Mutations in a minibinder against a pyridoxamine 5'-phosphate oxidase family protein

The target was a pyridoxamine 5'-phosphate oxidase family protein from Parvibaculaceae.

Target sequence: MDNARAVRRILHEAGEGALGTLFPDGAPYVSLVTVATSPDGMPTFLLSRLALHTRNLHADPRASLLLRGSDAASPLEGTRVSLPGLIEPVDDPAIRQRFLARHPDATLFCDFADFGFYRLVPTSAHIISGFGRIADIEASAFLGATGG

Starting binder sequence: DKEILKEFDELREESLKEFKEIGKQFDKDLKKNFKKFYDDMKKKFEKEKKEFKKAIKESSESEQRRKLRKLKRAFKALFDLIT

In silico complex, binder last:
Amino acid sequence: MDNARAVRRILHEAGEGALGTLFPDGAPYVSLVTVATSPDGMPTFLLSRLALHTRNLHADPRASLLLRGSDAASPLEGTRVSLPGLIEPVDDPAIRQRFLARHPDATLFCDFADFGFYRLVPTSAHIISGFGRIADIEASAFLGATGG
Amino acid sequence: DKEILKEFDELREESLKEFKEIGKQFDKDLKKNFKKFYDDMKKKFEKEKKEFKKAIKESSESEQRRKLRKLKRAFKALFDLIT
Repeated sequence: MDNARAVRRILHEAGEGALGTLFPDGAPYVSLVTVATSPDGMPTFLLSRLALHTRNLHADPRASLLLRGSDAASPLEGTRVSLPGLIEPVDDPAIRQRFLARHPDATLFCDFADFGFYRLVPTSAHIISGFGRIADIEASAFLGATGG
Repeated sequence: DKEILKEFDELREESLKEFKEIGKQFDKDLKKNFKKFYDDMKKKFEKEKKEFKKAIKESSESEQRRKLRKLKRAFKALFDLIT
């Protein structure tokens, strides 16, 4: 029923996810990343240019992010969201502030020369809730300013 | 006080060693970026040590230990983000 609310809740709560990026030959690469949100509800990241996923993104910005909800004891029975889209670098104090509030450990290294903030501009969300509940929604259904 | 500073220095040495080993994996195109990263790390450790020495006189041993654990956790997160 409230698929957009489910996506927004998971984005707020997850804190980490599996990020899919593309090798130069097009093969998929999956890595774990920490995740926060922008004021308009997009996933955000702090990434080092030394990391393989970041090098992949600078060659080809296509990506997909898998996030898990915390709504079930069993990982396979909870809500999950896949968010395809494009990842781009950002220079936005609100994104920095929100990321560091969510992940205070990153304050240690966020200003190192190789690190930068990035956001995923999603096209859609593929949602799996419990057994057999599957939905696809457009990004416009779940994006938008949440107020601080 | 001197015991916790020794633990800090051990964290520094272990972290620098681990990241130096990671740096051997980078090709020549990434070596310059890695050197900047390694220099940033060294500078950060020097800054944190100065702050830690100041805090030793102003905080309990339990607060000092908590700060050290937080720092260790943050460097672990950094390691995971590079690898």

All structures and binding effects reported here were computed, not measured.

Candidate 1. In the starting binder, arginine in place of Leu30 was predicted to leave binding about the same. The leucine, in helix 2, had rested against target Arg55. Arginine kept that contact, reached target Leu52 and hydrogen-bonded to the backbone of target Leu50, while binder Asp27 gained a salt bridge to Arg55. Bringing another positive charge near Arg55 may have offset these gains.

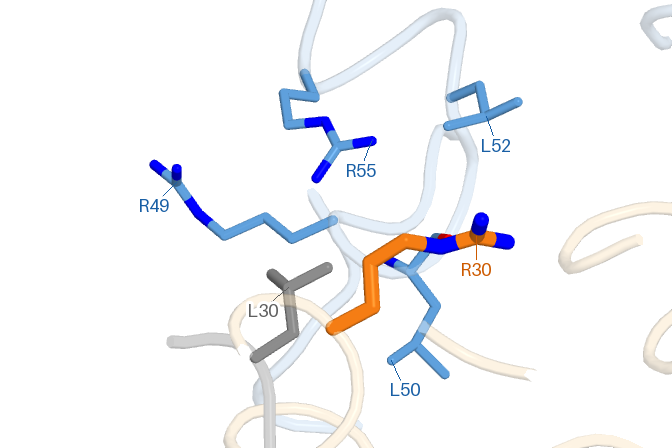
Arginine (orange) in place of binder Leu30 (gray), with target Arg49, Leu50, Leu52 and Arg55 (blue). The close-ups each come from a single predicted structure, whose polar contacts are dashed; some don't hold up in repeat predictions, and the text doesn't count them.

Candidate 2. Engineered into the starting binder, tyrosine in place of Phe37 greatly loosened predicted binding. From helix 2, phenylalanine had touched the target's loop residues Leu50, Phe112 and Asp114. Tyrosine traded Phe112 for Ala113, suggesting that this largely nonpolar site accommodated the added hydroxyl poorly.

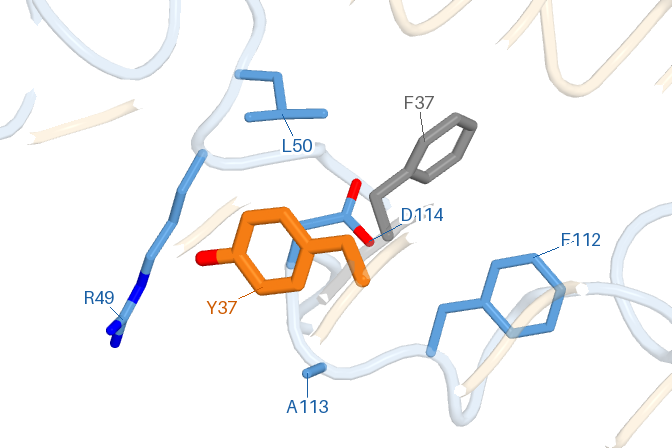
Tyrosine in place of binder Phe37, with target Leu50, Phe112, Ala113 and Asp114.

Candidate 3. The binder with leucine in place of Asp40 and serine in place of Ile82 was predicted to fall far short of the starting design. Asp40, in helix 2, had touched target Phe112 and hydrogen-bonded to the backbone of target Ala113. Ile82, in helix 3, had covered target Leu50 and Phe115. The complex could not be modelled reliably, and losing either the hydrogen bond or the nonpolar cover could have been responsible.

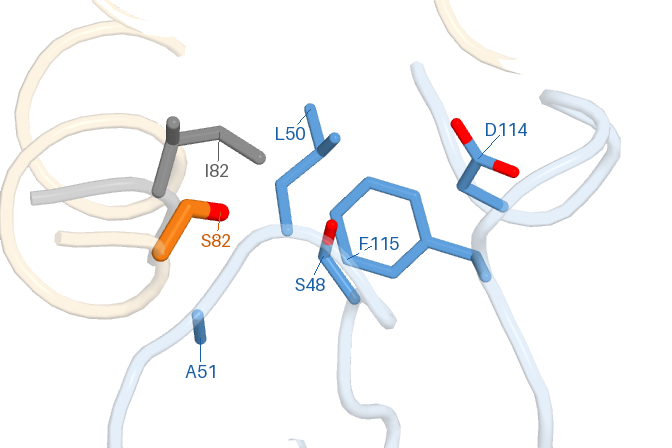
Serine in place of binder Ile82, with target Leu50 and Phe115.

Candidate 4. Leucine in place of Met41 appeared beneficial to predicted binding, and this candidate became the best design so far. Both side chains lay against target Phe112 from helix 2, and binder Leu71 largely lost its contact with target Leu108. The contacts did not explain the gain, though the less flexible leucine may have fitted the aromatic ring better.

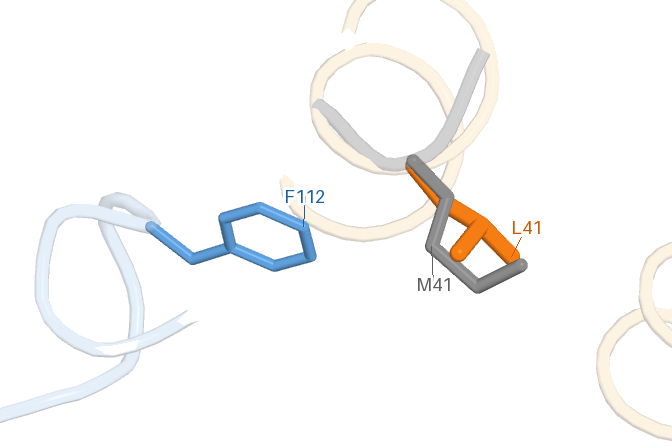
Leucine in place of binder Met41, with target Phe112.

Candidate 5. Versus the best design so far, the variant with valine in place of Lys44 was predicted to be an equally good binder. Valine preserved this helix 2 position's contacts with target Leu108 and Phe112, and binder Lys36 gained one with target Ala113. Lysine had probably contributed through its hydrocarbon stem more than its charge. It was retained.

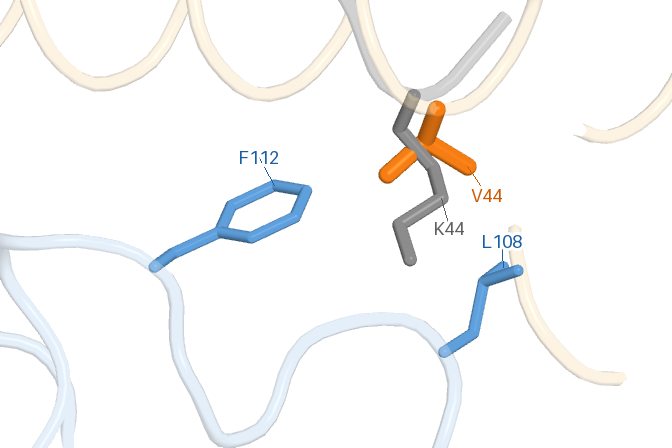
Valine in place of binder Lys44, with target Leu108 and Phe112.

Candidate 6. With phenylalanine in place of Asp40, modelled binding fell far below that of the best design so far. The ring touched target Phe112 and Ala113, but the hydrogen bond to the Ala113 backbone was gone. That bond apparently mattered more than removing a negative charge from beside target Asp114.

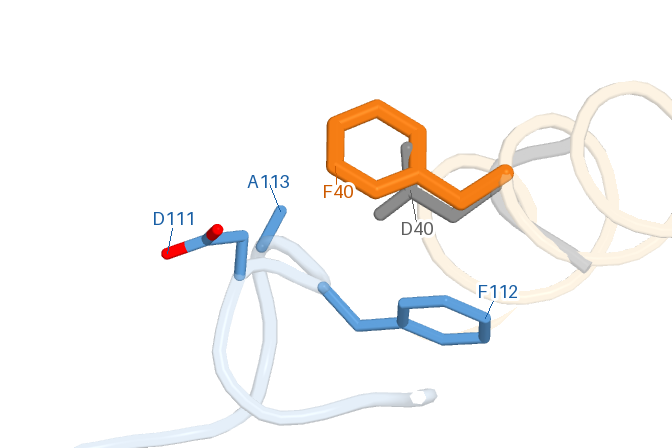
Phenylalanine in place of binder Asp40, with target Asp111, Phe112 and Ala113.

Candidate 7. In this binder, tyrosine in place of Phe37 together with glutamate in place of Leu78 sharply reduced predicted binding. Leu78, in helix 3, had sat against target Phe109 and Phe115, an unfavorable setting for a charge. The model gave no dependable placement for either new residue. Since the tyrosine had been damaging alone, the glutamate's share remained unknown.

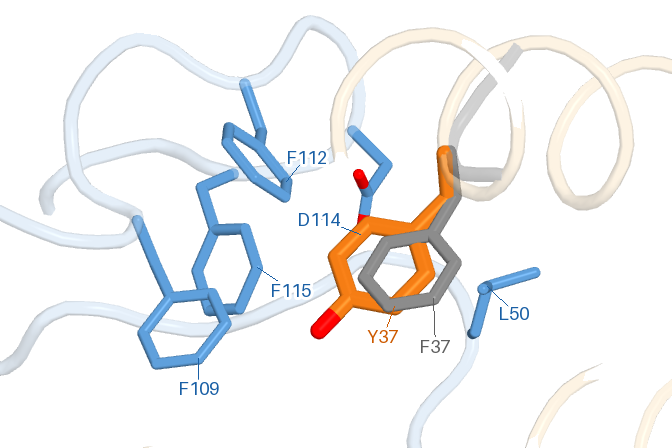
Tyrosine in place of binder Phe37, with target Leu50, Phe109, Phe112, Asp114 and Phe115.

Candidate 8. Engineered into the best design so far, isoleucine in place of Leu71 and arginine in place of Leu78 greatly loosened predicted binding. The binding arrangement became uncertain. In helix 3, Leu71 had only grazed target Leu108, whereas Leu78 had engaged target Phe109 and Phe115. A long, charged side chain against those rings was the likelier cause, although neither mutation was tested alone.

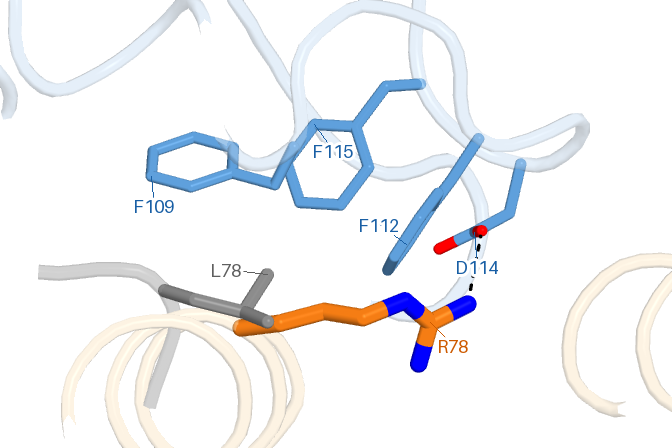
Arginine in place of binder Leu78, with target Phe109, Phe112 and Phe115.

Candidate 9. The binder with glutamate in place of Asp40 was predicted to match the best design so far. Glutamate kept the contact with target Phe112, the hydrogen bond to the Ala113 backbone and the proximity to Asp114's like charge. Binder Lys36 also reached target Ala113. Either acidic side chain seemed able to satisfy this loop, and aspartate stayed.

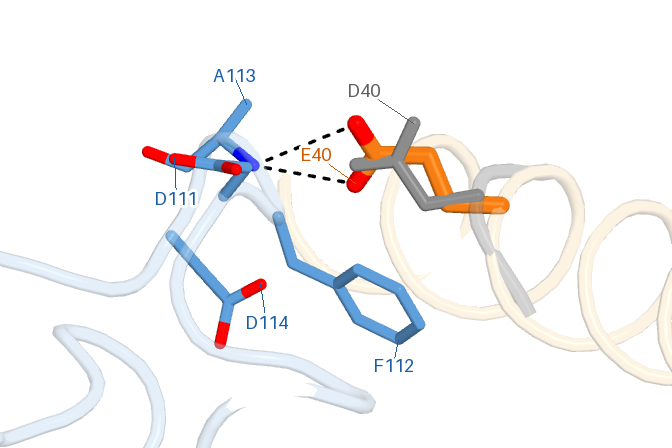
Glutamate in place of binder Asp40, with target Phe112, Ala113 and Asp114.

Candidate 10. Methionine in place of Leu81 appeared beneficial to computed binding, and it was carried forward. Near the end of helix 3, leucine had touched target Phe109 and Phe115. Methionine kept both and extended to the target's strand residues Thr34 and Leu46. Its longer, unbranched chain probably filled nonpolar space beyond leucine's reach.

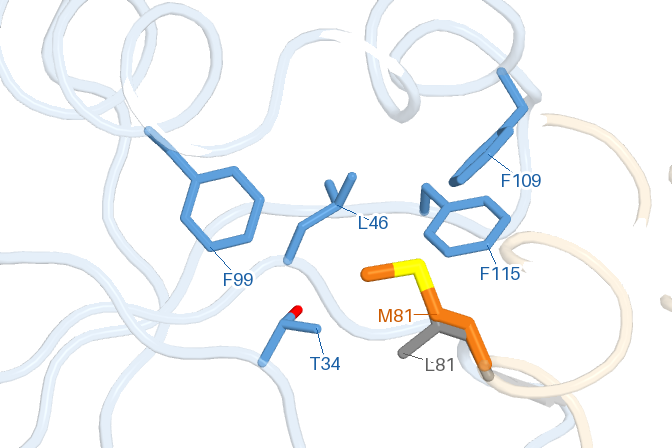
Methionine in place of binder Leu81, with target Thr34, Leu46, Phe109 and Phe115.

Candidate 11. Versus the best design so far, the variant with threonine in place of Asn33 and methionine in place of Tyr38 was predicted to be the stronger binder. Both helix 2 mutations were kept. Asparagine had only brushed target Leu50, while threonine settled against it, plausibly through its methyl group. Neither residue at position 38 touched the target consistently, but an indirect effect was possible, so the gain could not be assigned to either mutation.

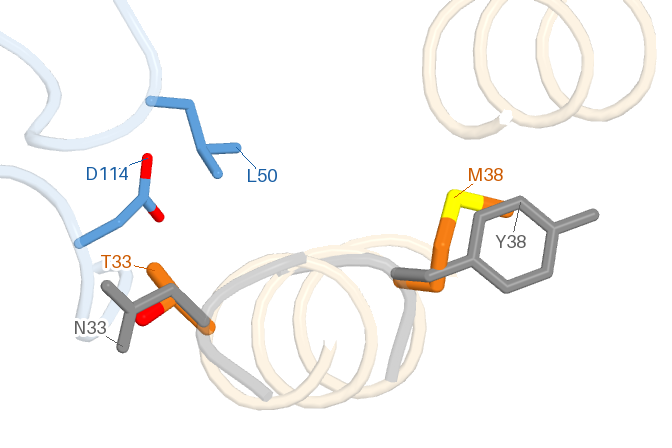
Threonine and methionine in place of binder Asn33 and Tyr38, with target Leu50 and Asp114.

Candidate 12. With tyrosine in place of Phe37, the updated binder's modelled binding dropped far below that of the best design so far. This time the ring kept its contacts with target Leu50, Phe112 and Asp114. However, binder Arg73 and Ala74 no longer pressed against target Asp105, and binder Ala77 left target Phe109. Accommodating the hydroxyl may have disturbed the seating of helix 3.

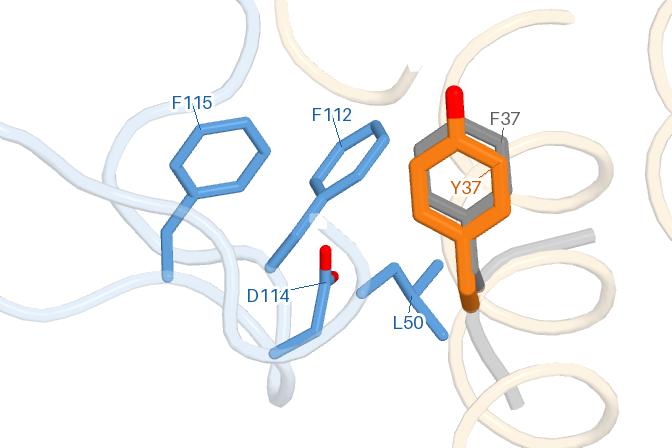
Tyrosine in place of binder Phe37, with target Leu50, Phe112, Asp114 and Phe115.

Candidate 13. In this binder, leucine in place of Phe26 did not appreciably alter predicted binding and was not adopted. From a binder loop, phenylalanine had leaned on target Leu50, which the smaller leucine scarcely reached. Binder Asp27 gained a salt bridge to target Arg55. Either this compensated or the ring had contributed little.

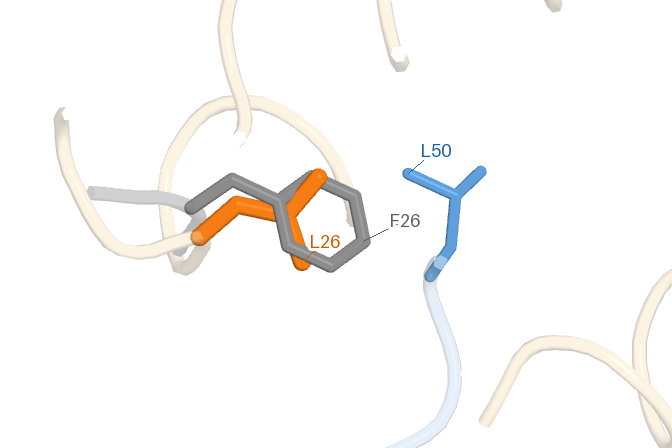
Leucine in place of binder Phe26, with target Leu50.

Candidate 14. Engineered into the best design so far, tyrosine in place of Asp40 and methionine in place of Leu78 greatly loosened predicted binding. Methionine kept target Phe109 and Phe115 and added Phe112. Tyrosine touched target Phe112 and Ala113 without the backbone hydrogen bond. The resemblance to candidate 6 pointed toward position 40, but methionine's own effect was unresolved.

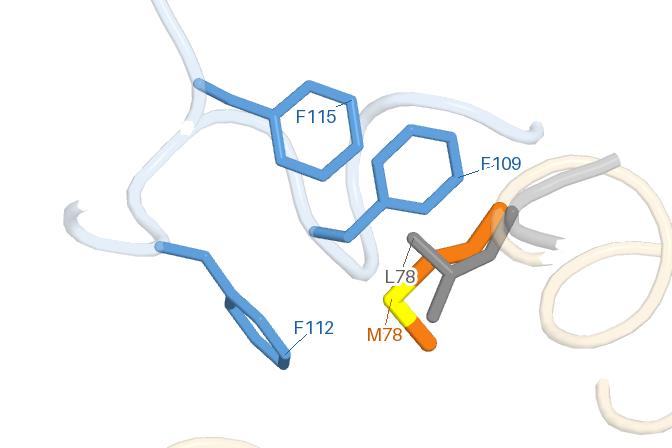
Methionine in place of binder Leu78, with target Phe109, Phe112 and Phe115.

Candidate 15. The binder with tyrosine in place of Lys44 was predicted to underperform the best design so far. Tyrosine still touched target Leu108 and Phe112, but binder Glu48, a helical turn away, lost its contact with Leu108. Because valine had been tolerated, the ring's bulk seemed a likelier cause than the missing charge.

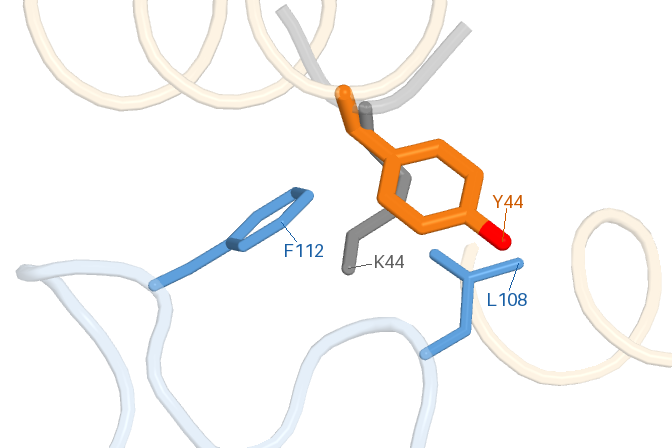
Tyrosine in place of binder Lys44, with target Leu108 and Phe112.

Candidate 16. Phenylalanine in place of Lys70, combined with lysine in place of Ala77, appeared inconsequential for predicted binding, and neither helix 3 mutation was kept. Lys70 had only skimmed target Asp105, whereas phenylalanine met Pro104, Asp105 and Leu108. Lys77 retained alanine's contact with target Phe109 and formed a salt bridge to Asp105. Meanwhile, binder Arg73 lost its own bridge to Asp105 and binder Phe75 left Leu108, so gains and losses may have cancelled.

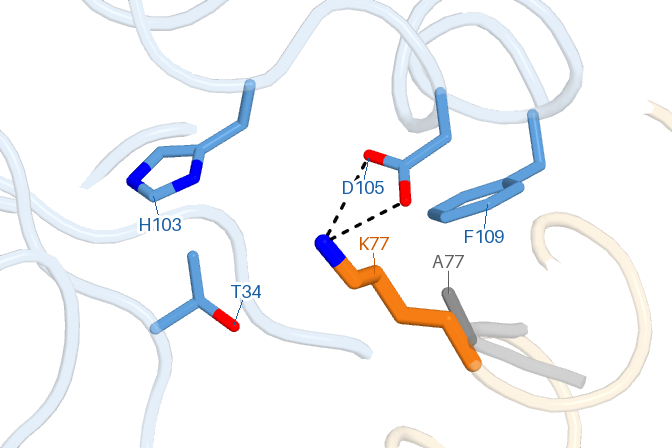
Lysine in place of binder Ala77, with target Asp105 and Phe109.

Candidate 17. Versus the best design so far, the variant with only lysine in place of Ala77 was expected to be an equally good binder. Lysine gave up alanine's contact with target Phe109 and touched target Asp105, this time without a salt bridge. The exchange brought no evident advantage, and alanine stayed.

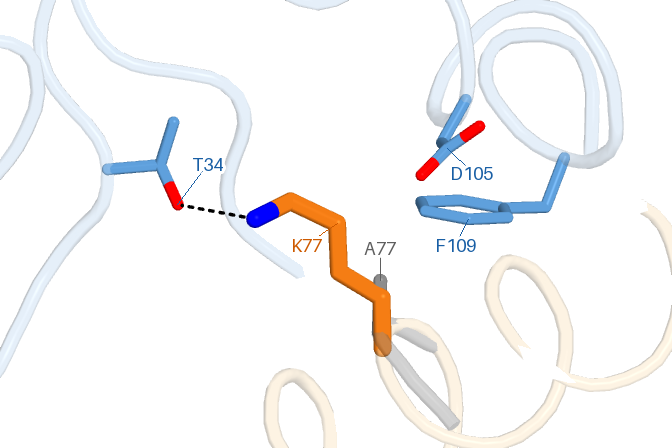
Lysine in place of binder Ala77, with target Thr34, Asp105 and Phe109.

Candidate 18. With isoleucine in place of Leu78, modelled binding fell below that of the best design so far. Isoleucine kept target Phe109 but lost Phe115, and binder Arg73 no longer rested against target Asp105. As both side chains are nonpolar and equal in size, branching nearer the backbone probably spoiled the fit.

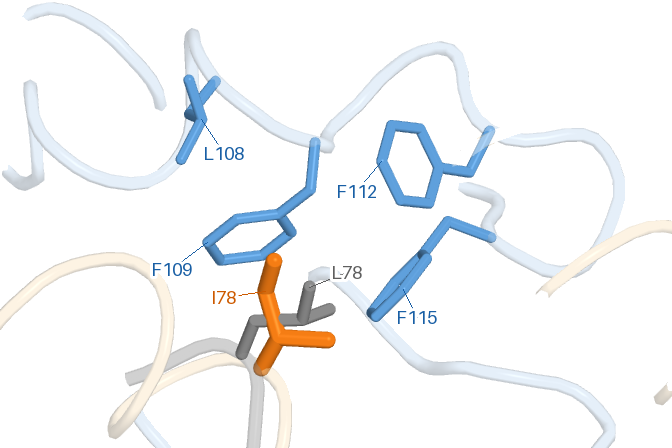
Isoleucine in place of binder Leu78, with target Phe109 and Phe115.

Candidate 19. In this binder, phenylalanine in place of Lys70 alone left predicted binding about the same and was not retained. The ring lay against target Pro104 and Asp105, where lysine had made only a glancing contact with Asp105. Added contact in this partly polar region apparently offered little.

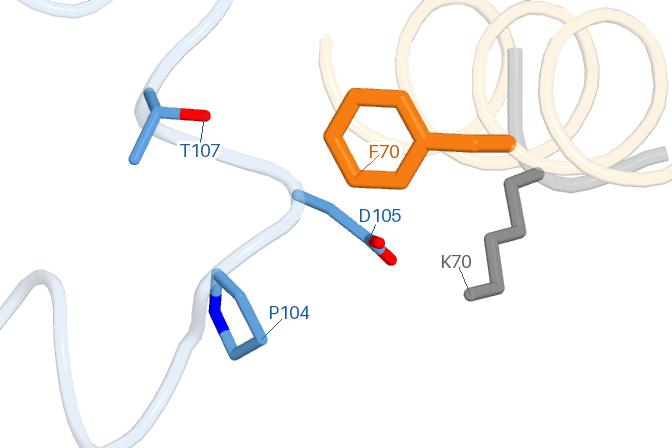
Phenylalanine in place of binder Lys70, with target Pro104, Asp105 and Thr107.

The best design overall was candidate 11, carrying threonine in place of Asn33, methionine in place of Tyr38, leucine in place of Met41 and methionine in place of Leu81. It was predicted to bind far better than the starting design, with a confidently modelled interface.

Final binder sequence: DKEILKEFDELREESLKEFKEIGKQFDKDLKKTFKKFMDDLKKKFEKEKKEFKKAIKESSESEQRRKLRKLKRAFKALFDMIT

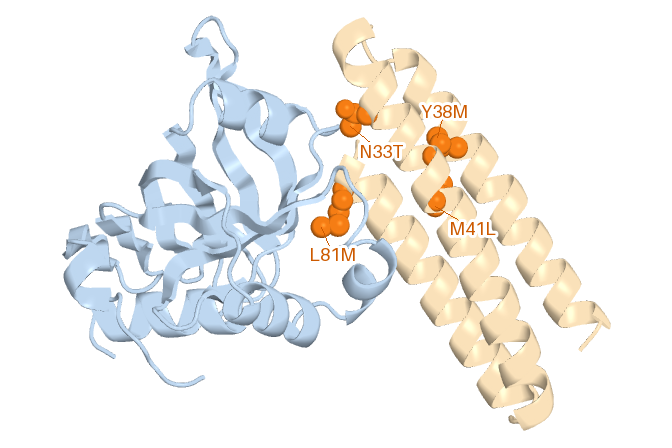
The final complex, with the target pale blue, the binder pale orange and side chains that differ from the start as orange spheres.

For this target, the predictions favored closely fitted nonpolar side chains on binder helices 2 and 3, covering target Leu50, Leu108, Phe109, Phe112 and Phe115. The preferred binder residues were phenylalanine at 37, leucine at 41 and 78, and methionine at 81, which also reached target Thr34 and Leu46. Binder Phe34 and Ile82 added cover on Leu50, though neither was varied alone, and Thr33 helped only as far as could be judged from its pairing with Met38. Binder position 40 called for aspartate or glutamate, probably to hydrogen-bond to the target's Ala113 backbone, and position 44 accepted lysine or valine.

The predictions argued against tyrosine at binder positions 37 and 44, an aromatic ring at 40 and isoleucine at 78. Charge at 78 also looked risky, although it was tested only alongside other mutations. Extra contacts around target Arg55 and Asp105, from binder positions 30, 70 and 77, brought no predicted gain.